Substitutions in a minibinder directed at a Kyanoviridae glutaredoxin

The target is a glutaredoxin from Kyanoviridae, or possibly one domain of that protein. The site spans helices and neighboring loops, and presents both nonpolar and charged side chains.

Target sequence: MQNNMDIVMYSIPGCKYCLHAKELFRRAKVDYEHYVVGKDLTKTDLLEKYPLAHGYPYIVIDGEPIVGGLVETAKLFVQKGLVSSKS

Starting binder, 90 residues: SNDEDSEEAKKEAKELLEELKKILGKKNAELVLKRIEEVAKKKGKKSAKAIAKVLRFMRDAFMAYPSKYSEEDLRNLAEIFFILLVGEDD

The predicted pose of the binder on its target:
């Protein structure tokens, strides 16, 4: 089933595009976990798990970081039919 | 509001387009702008400020993660990010 992906988003306080990532997930009707670096975990904790992490929102789907962040996540969701590029 | 089509907003949109041309090439950057304008007009939200907002995001994103995108990909991304950044409701 297309919408049983395990999605995790890592953000920081004041994250410039994180609200737009949340809106993408809402429109796609997918569940996700959200952790705030500097509140829910440290940057060191994030880097221990994902050593190449940089940029926020940092998005991981089914354990695999999405290189390209929000743009590549949106592309993936359009390709999967989870969101319409025509609405 | 005059702020939505201010000379400052128009200047920023032009500057962002030139930056995007450096990242994507002239043809692709103009395709993105054309699609943003089409979507903005369809949604009744065409303004220099709205166009600049979407161009700014795309400049930031493509500068951070350069990649090759087809023309279809660019059209789809321009539309979805217009919706996410500017909105679809009046």
């Amino acid at each position: 089933m297309q919408n049983n992906m395990d999605i995790v988003m890592y953000s920081i306080p004041g994250c410039k595009y994180c609200l737009h990532a949340k809106e993408l997930f809402r429109r796609a009707k997918v569940d996700y976990e959200h952790y705030v670096v500097g509140k829910d975990l440290t940057k060191t904790d994030l880097l221990e798990k994902y050593p190449l992490a940089h940029g926020y929102p940092y998005i991981v789907i089914d354990g695999e970081p999405i290189v390209g962040g929000l743009v590549e996540t949106a592309k993936l969701f359009v390709q999967k039919g989870l969101v319409s590029s025509k609405s | 509001s005059n702020d939505e089509d201010s000379e400052e907003a128009k200047k920023e949109a032009k500057e962002l387009l030139e930056e995007l041309k450096k990242i994507l090439g002239k043809k692709n950057a103009e395709l993105v702008l054309k699609r943003i304008e089409e979507v903005a007009k369809k949604k009744g939200k065409k303004s220099a400020k709205a166009i600049a907002k979407v161009l700014r995001f795309m400049r930031d994103a493509f500068m951070a993660y350069p990649s090759k995108y087809s023309e279809e990909d660019l059209r789809n991304l321009a539309e979805i990010f217009f919706i996410l950044l500017v909105g679809e409701d009046d």

All structures and binding outcomes here are predictions drawn from modeled interfaces, not measurements. Each design derives from the template, the best binder so far, and its substitutions are kept only if it improves on that template. Target residues are marked as such, and all others belong to the binder.

The first design changes L to I at position 84 and L to V at position 85, in helix 4. L84 lies against target E23 and L24, and L85 against target H20. Introducing the pair gives no appreciable shift in predicted binding. Both keep their partners and I84 adds target H20, suggesting that this patch accepts various branched nonpolar side chains.

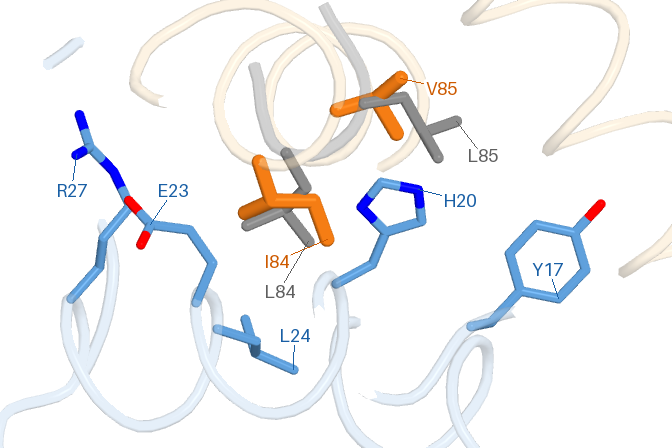
L to I at position 84 and L to V at position 85 near target H20, E23 and L24, with old side chains gray, new ones orange and target residues blue. Only one of the repeated predictions is pictured each time, with dashes for its possible hydrogen bonds; some don't hold up in repeat predictions, and the text doesn't count them.

The next design combines R to N at position 35, F to L at 62, L to R at 84 and E to K at 88. R35 has no stable partner, F62 grazes target V71, L84 meets target E23 and L24, and E88 pairs with target R27. In this binder, the substitutions sharply reduce predicted binding. No reliable bound arrangement emerges. Two new positive charges near target R27 could repel it, although no single cause is isolated.

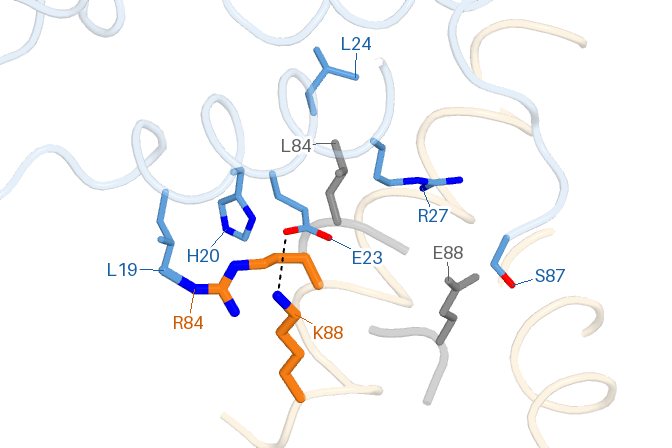
L to R at position 84 and E to K at position 88, with target E23, L24 and R27.

L to I at position 84, beside target E23 and L24, is then made alone. The expectation is that it leaves binding essentially unchanged. Isoleucine again reaches target H20, apparently without net benefit.

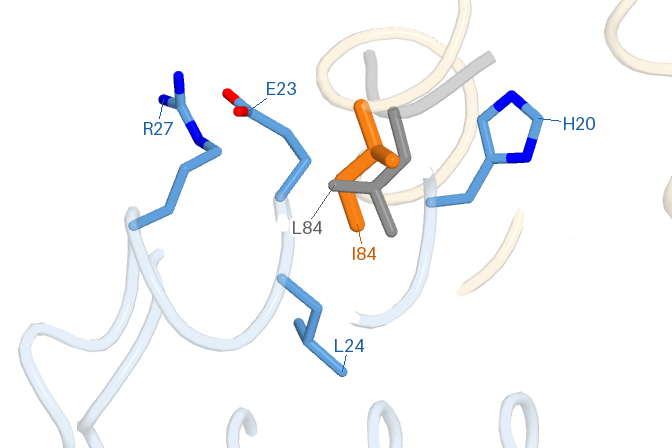
L to I at position 84, with target H20, E23, L24 and R27.

Consider D to P at position 60, Y to E at 65, E to D at 79 and L to M at 85. D60, in helix 3, forms a salt bridge with target K16 and a hydrogen bond with target Y17. Loop residue Y65 touches target H54 and G68, while E79 and L85 meet target S85 and H20, respectively. Relative to the template, computed affinity is greatly lowered. D79 and M85 retain their partners, but P60 and E65 disengage, which probably explains the decline. Proline may also distort the helix.

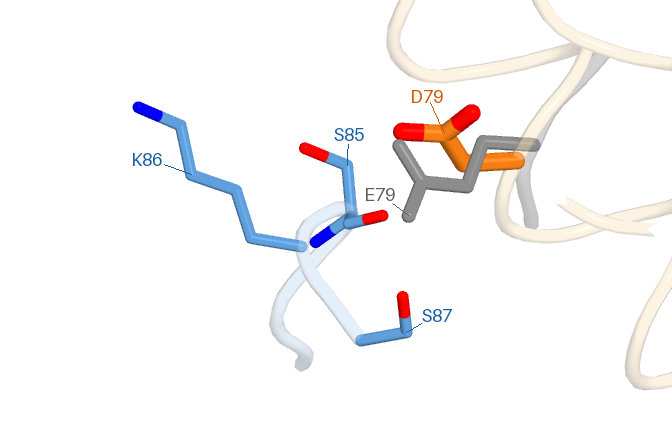
E to D at position 79, with target S85, K86 and S87.

Another design changes only D to L at position 60, the partner of target K16 and Y17. Introducing it produces a large decline in modeled binding. Leucine merely brushes target Y17 and can form neither polar bond, so the carboxylate appears to be what matters here.

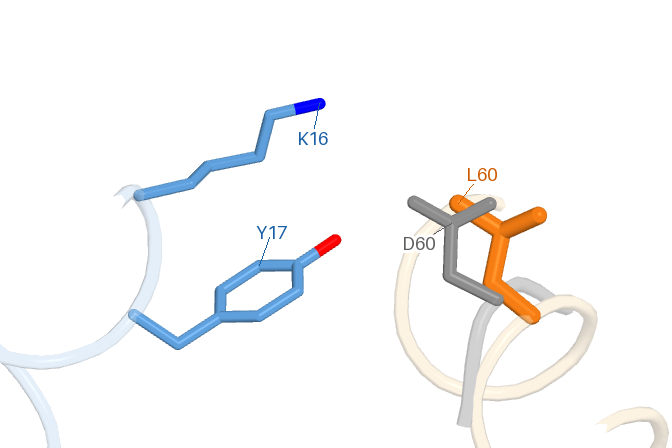
D to L at position 60, with target K16 and Y17.

Next come A to Q at position 61, S to K at 67, I to V at 80 and L to I at 84. A61 touches target V71, S67 grazes target E72, I80 rests on target V83, and L84 adjoins target E23 and L24. In this binder, the set boosts predicted binding and becomes the template. Q61, V80 and I84 keep those partners, with I84 adding target H20. Loop residue K67 forms a salt bridge with target E72, despite lying near the positive target K75. That bridge is a plausible contributor, but its effect is not isolated.

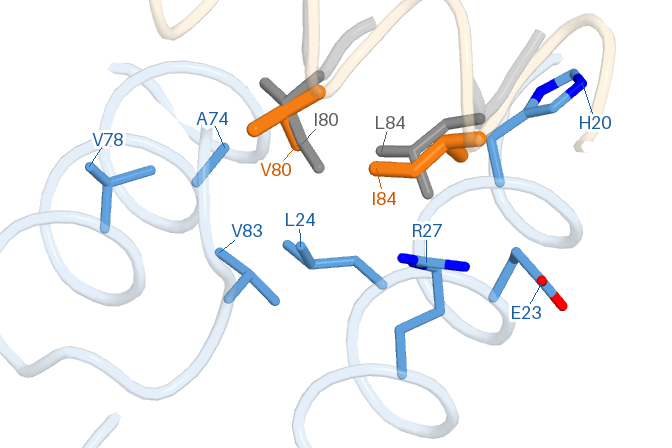
L to I at position 84 and I to V at position 80, with target H20, E23, L24 and V83.

K to E at position 11 alters a helix 1 residue with no persistent target contact. The prediction is that binding stays about the same. Glutamate also makes no contact, and is presumably too distant for the charge reversal to matter.

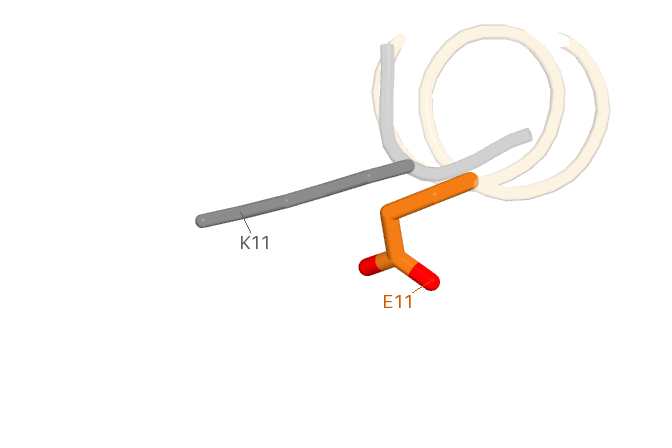
K to E at position 11, with no target residue close enough to be drawn.

Now take K to E at position 11, away from the interface, together with K to P at 67, the partner of target E72. Relative to the template, predicted affinity is lowered. Neither new residue engages the target. Since E11 alone is neutral, proline is the likely cause, through loss of the salt bridge or a change in loop shape.

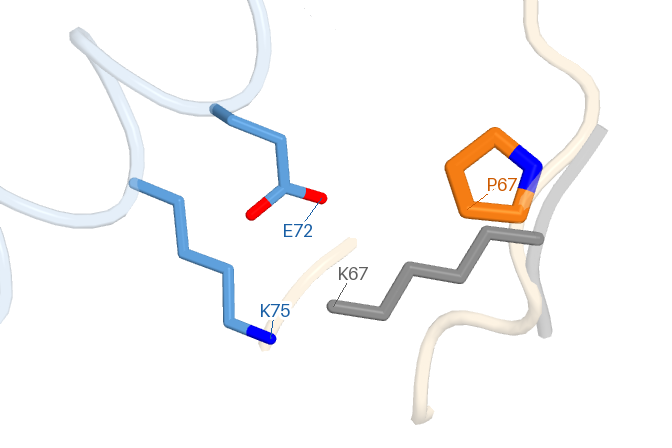
K to P at position 67, with target E72 and K75.

L to V at position 85 revisits the residue lying against target H20. Introducing it yields an improvement in computed binding, and V85 joins the template. Valine touches the same histidine, so the contacts do not explain the gain. The I84 and V85 pair is neutral in the starting binder, which suggests that the benefit depends on the surrounding sequence.

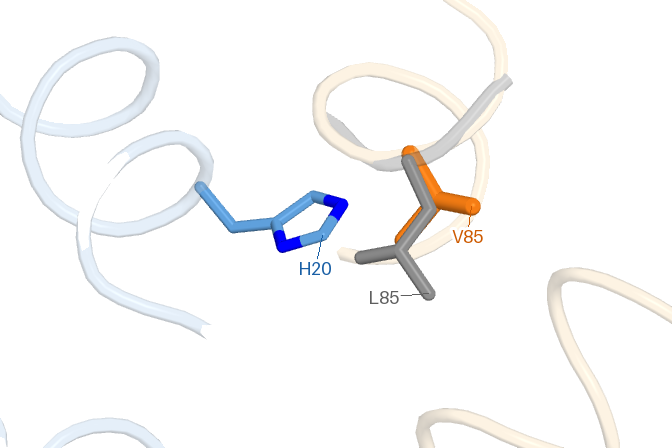
L to V at position 85, with target H20.

The following design carries Y to Q at position 65, D to W at 73, L to Y at 77 and D to E at 90. In the template, Y65 contacts target V67, G68 and E72, D73 pairs with target K75, L77 covers target V71, A74 and K75, and D90 is unengaged. Here the substitutions strongly reduce modeled binding. Q65 scarcely reaches target G68, W73 cannot form the salt bridge, Y77 shifts toward target V78, and K67 and Y69 lose their polar bonds to target E72. The two bulky rings may displace the adjacent loop, though Q65 could also be responsible.

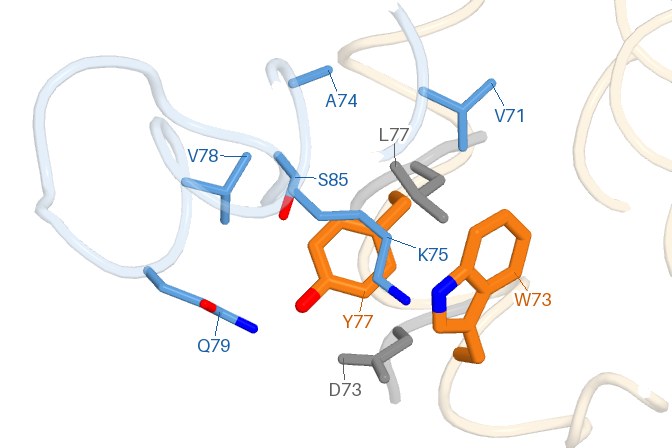
L to Y at position 77 and D to W at position 73, with target V71, A74, K75 and V78.

K to E at position 27 affects a helix 2 residue without a regular target partner. Binding is expected to remain much as before. E27 likewise stays off the interface, which probably accounts for the tolerance.

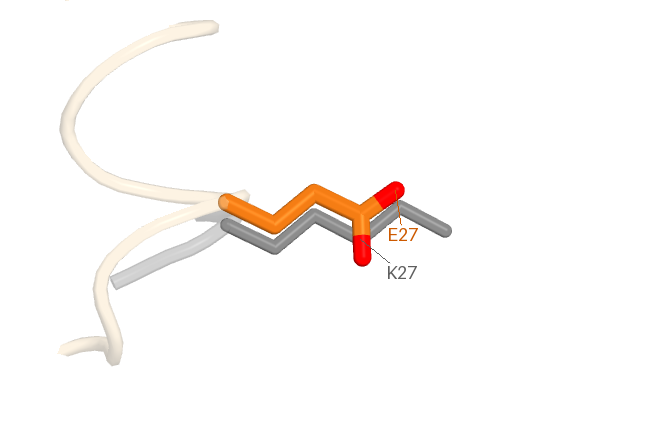
K to E at position 27, with no target residue near enough to show.

Consider D to N at position 5, in the N-terminal loop and clear of the target. Against the template, predicted affinity is neither noticeably raised nor lowered. N5 remains unengaged, and a new hydrogen bond from N76 to target S85 brings no evident advantage.

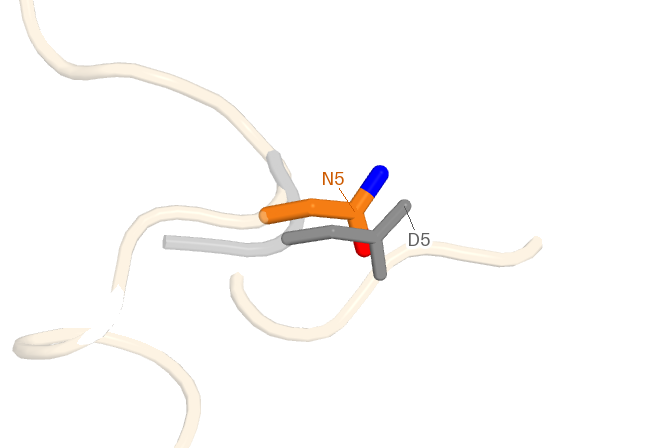
D to N at position 5, with no target residue within drawing range.

R to I at position 35 is next paired with F to S at 57. R35 now hydrogen-bonds to the backbone of target S85, and F57, in helix 3, sits against target Y17, H20 and L70. Introducing both brings a steep decline in predicted binding. The complex cannot be modeled with confidence. Replacing the ring with a small polar group plausibly leaves a cavity, but losing the arginine may also contribute.

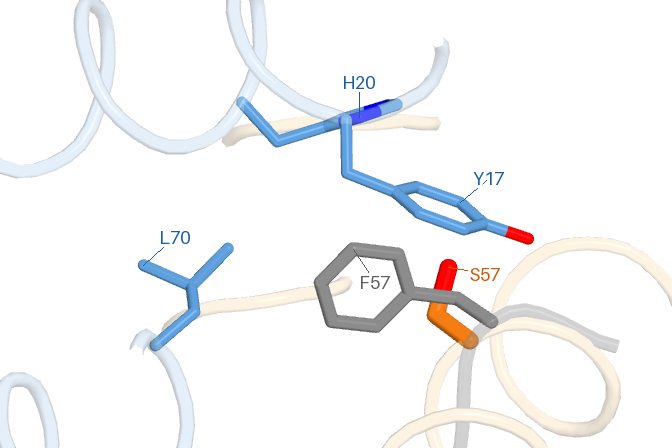
F to S at position 57, with the variant overlaid on the template's pose beside target Y17, H20 and L70.

Within helix 4, F to V at position 81 accompanies I to E at 83. F81 contacts target V71 and A74, and I83 lies along target R27. In this binder, the pair reduces computed binding. E83 gains a salt bridge with target R27, but V81 no longer reaches the target. The lost nonpolar packing seems to outweigh the added charge pair.

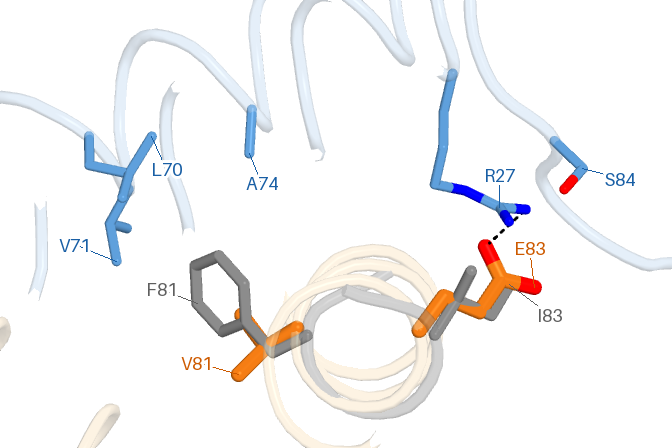
I to E at position 83 and F to V at position 81, with target R27, V71 and A74.

E to D at position 88 shortens a loop residue that only skims target R27. The expectation is that binding is largely unaffected. D88 forms a salt bridge with that arginine, perhaps too exposed to water to add much.

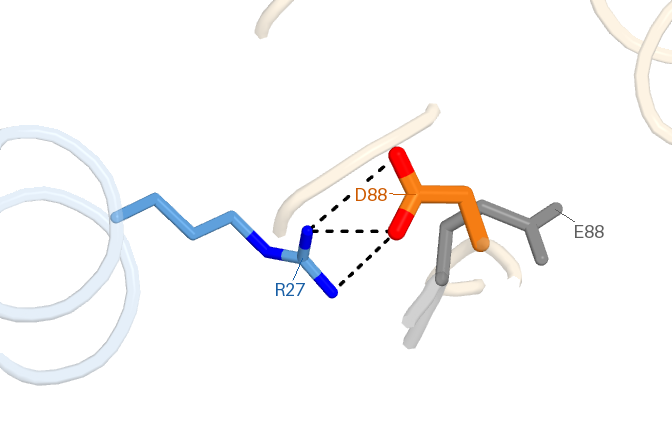
E to D at position 88, with target R27.

Take I to P at position 83 with E to L at 88, where I83 rests on target R27 and E88 lightly touches it. Relative to the template, modeled affinity is raised, and both substitutions are kept. P83 maintains the contact, and the L88 backbone hydrogen-bonds to target R27. Elsewhere, N76 bonds to target S85 and E79 reaches target K86 and S87, while L77 and F81 lose some packing. Helix 4 may settle differently against the target's C-terminal tail, but neither substitution can be credited alone.

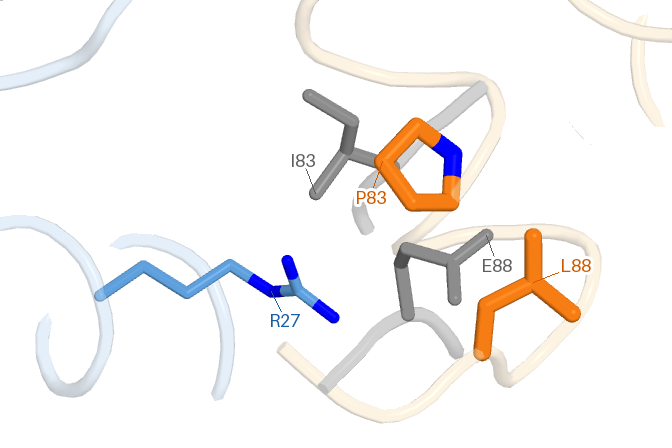
E to L at position 88 and I to P at position 83, with target R27.

Another design combines R to A at position 35, D to L at 73, V to A at 80 and D to V at 90. R35 bonds to target S85 and S87, D73 pairs with target K75, V80 touches target V83, and D90 now pairs with target R26. Introducing the set causes a large drop in predicted binding. A35 and A80 lose contact, while L73 and V90 touch target K75 and H20, respectively, without salt bridges. Nonpolar contact apparently fails to offset the combined losses.

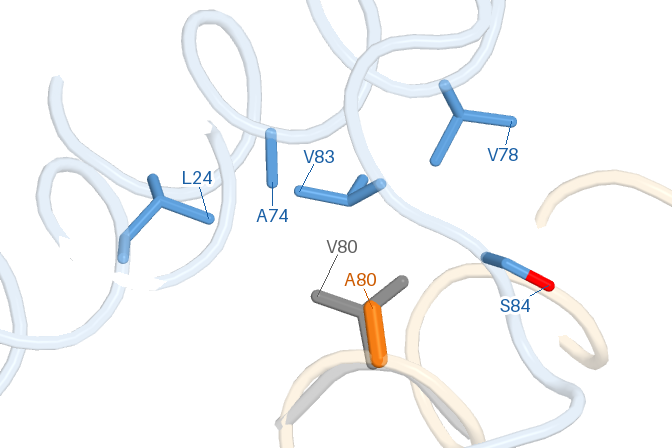
V to A at position 80, with target V78, V83 and S84.

The best design overall carries Q61, K67, V80, P83, I84, V85 and L88. It is predicted to bind far better than the starting binder, through a confidently modeled interface.

Final sequence: SNDEDSEEAKKEAKELLEELKKILGKKNAELVLKRIEEVAKKKGKKSAKAIAKVLRFMRDQFMAYPKKYSEEDLRNLAEVFFPIVVGLDD

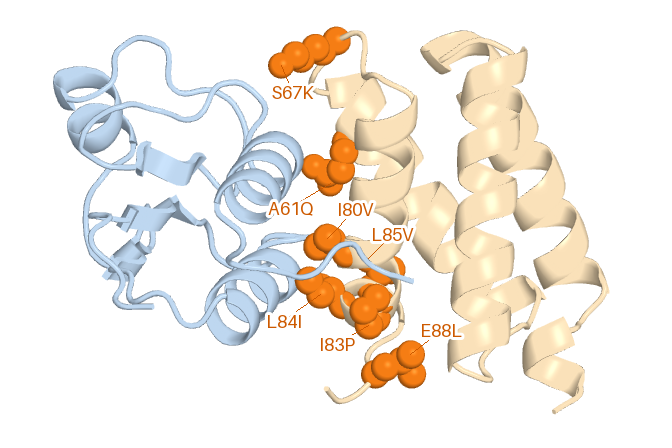
The whole final complex, with the target pale blue, the binder pale orange and side chains that differ from the start as orange spheres.

For this target, the predictions favor a nonpolar center bordered by complementary charges. F57, L77 and F81 cover target Y17, L70, V71 and A74, while branched side chains at positions 80, 84 and 85 meet target V83, L24 and H20. The clearest preference is for aspartate at 60, facing target K16 and Y17, followed by lysine at 67, facing target E72. Combined substitutions give less direct support to tyrosine at 65, aspartate at 73 opposite target K75, arginine at 35 beside the target's tail, and P83 together with L88. The predictions disfavor designs that remove these polar anchors, shrink the phenylalanines at 57 or 81, put bulky rings at 73 and 77, or bring positive charges toward target R27. Distant charge changes and added salt bridges to target R27 show no predicted benefit.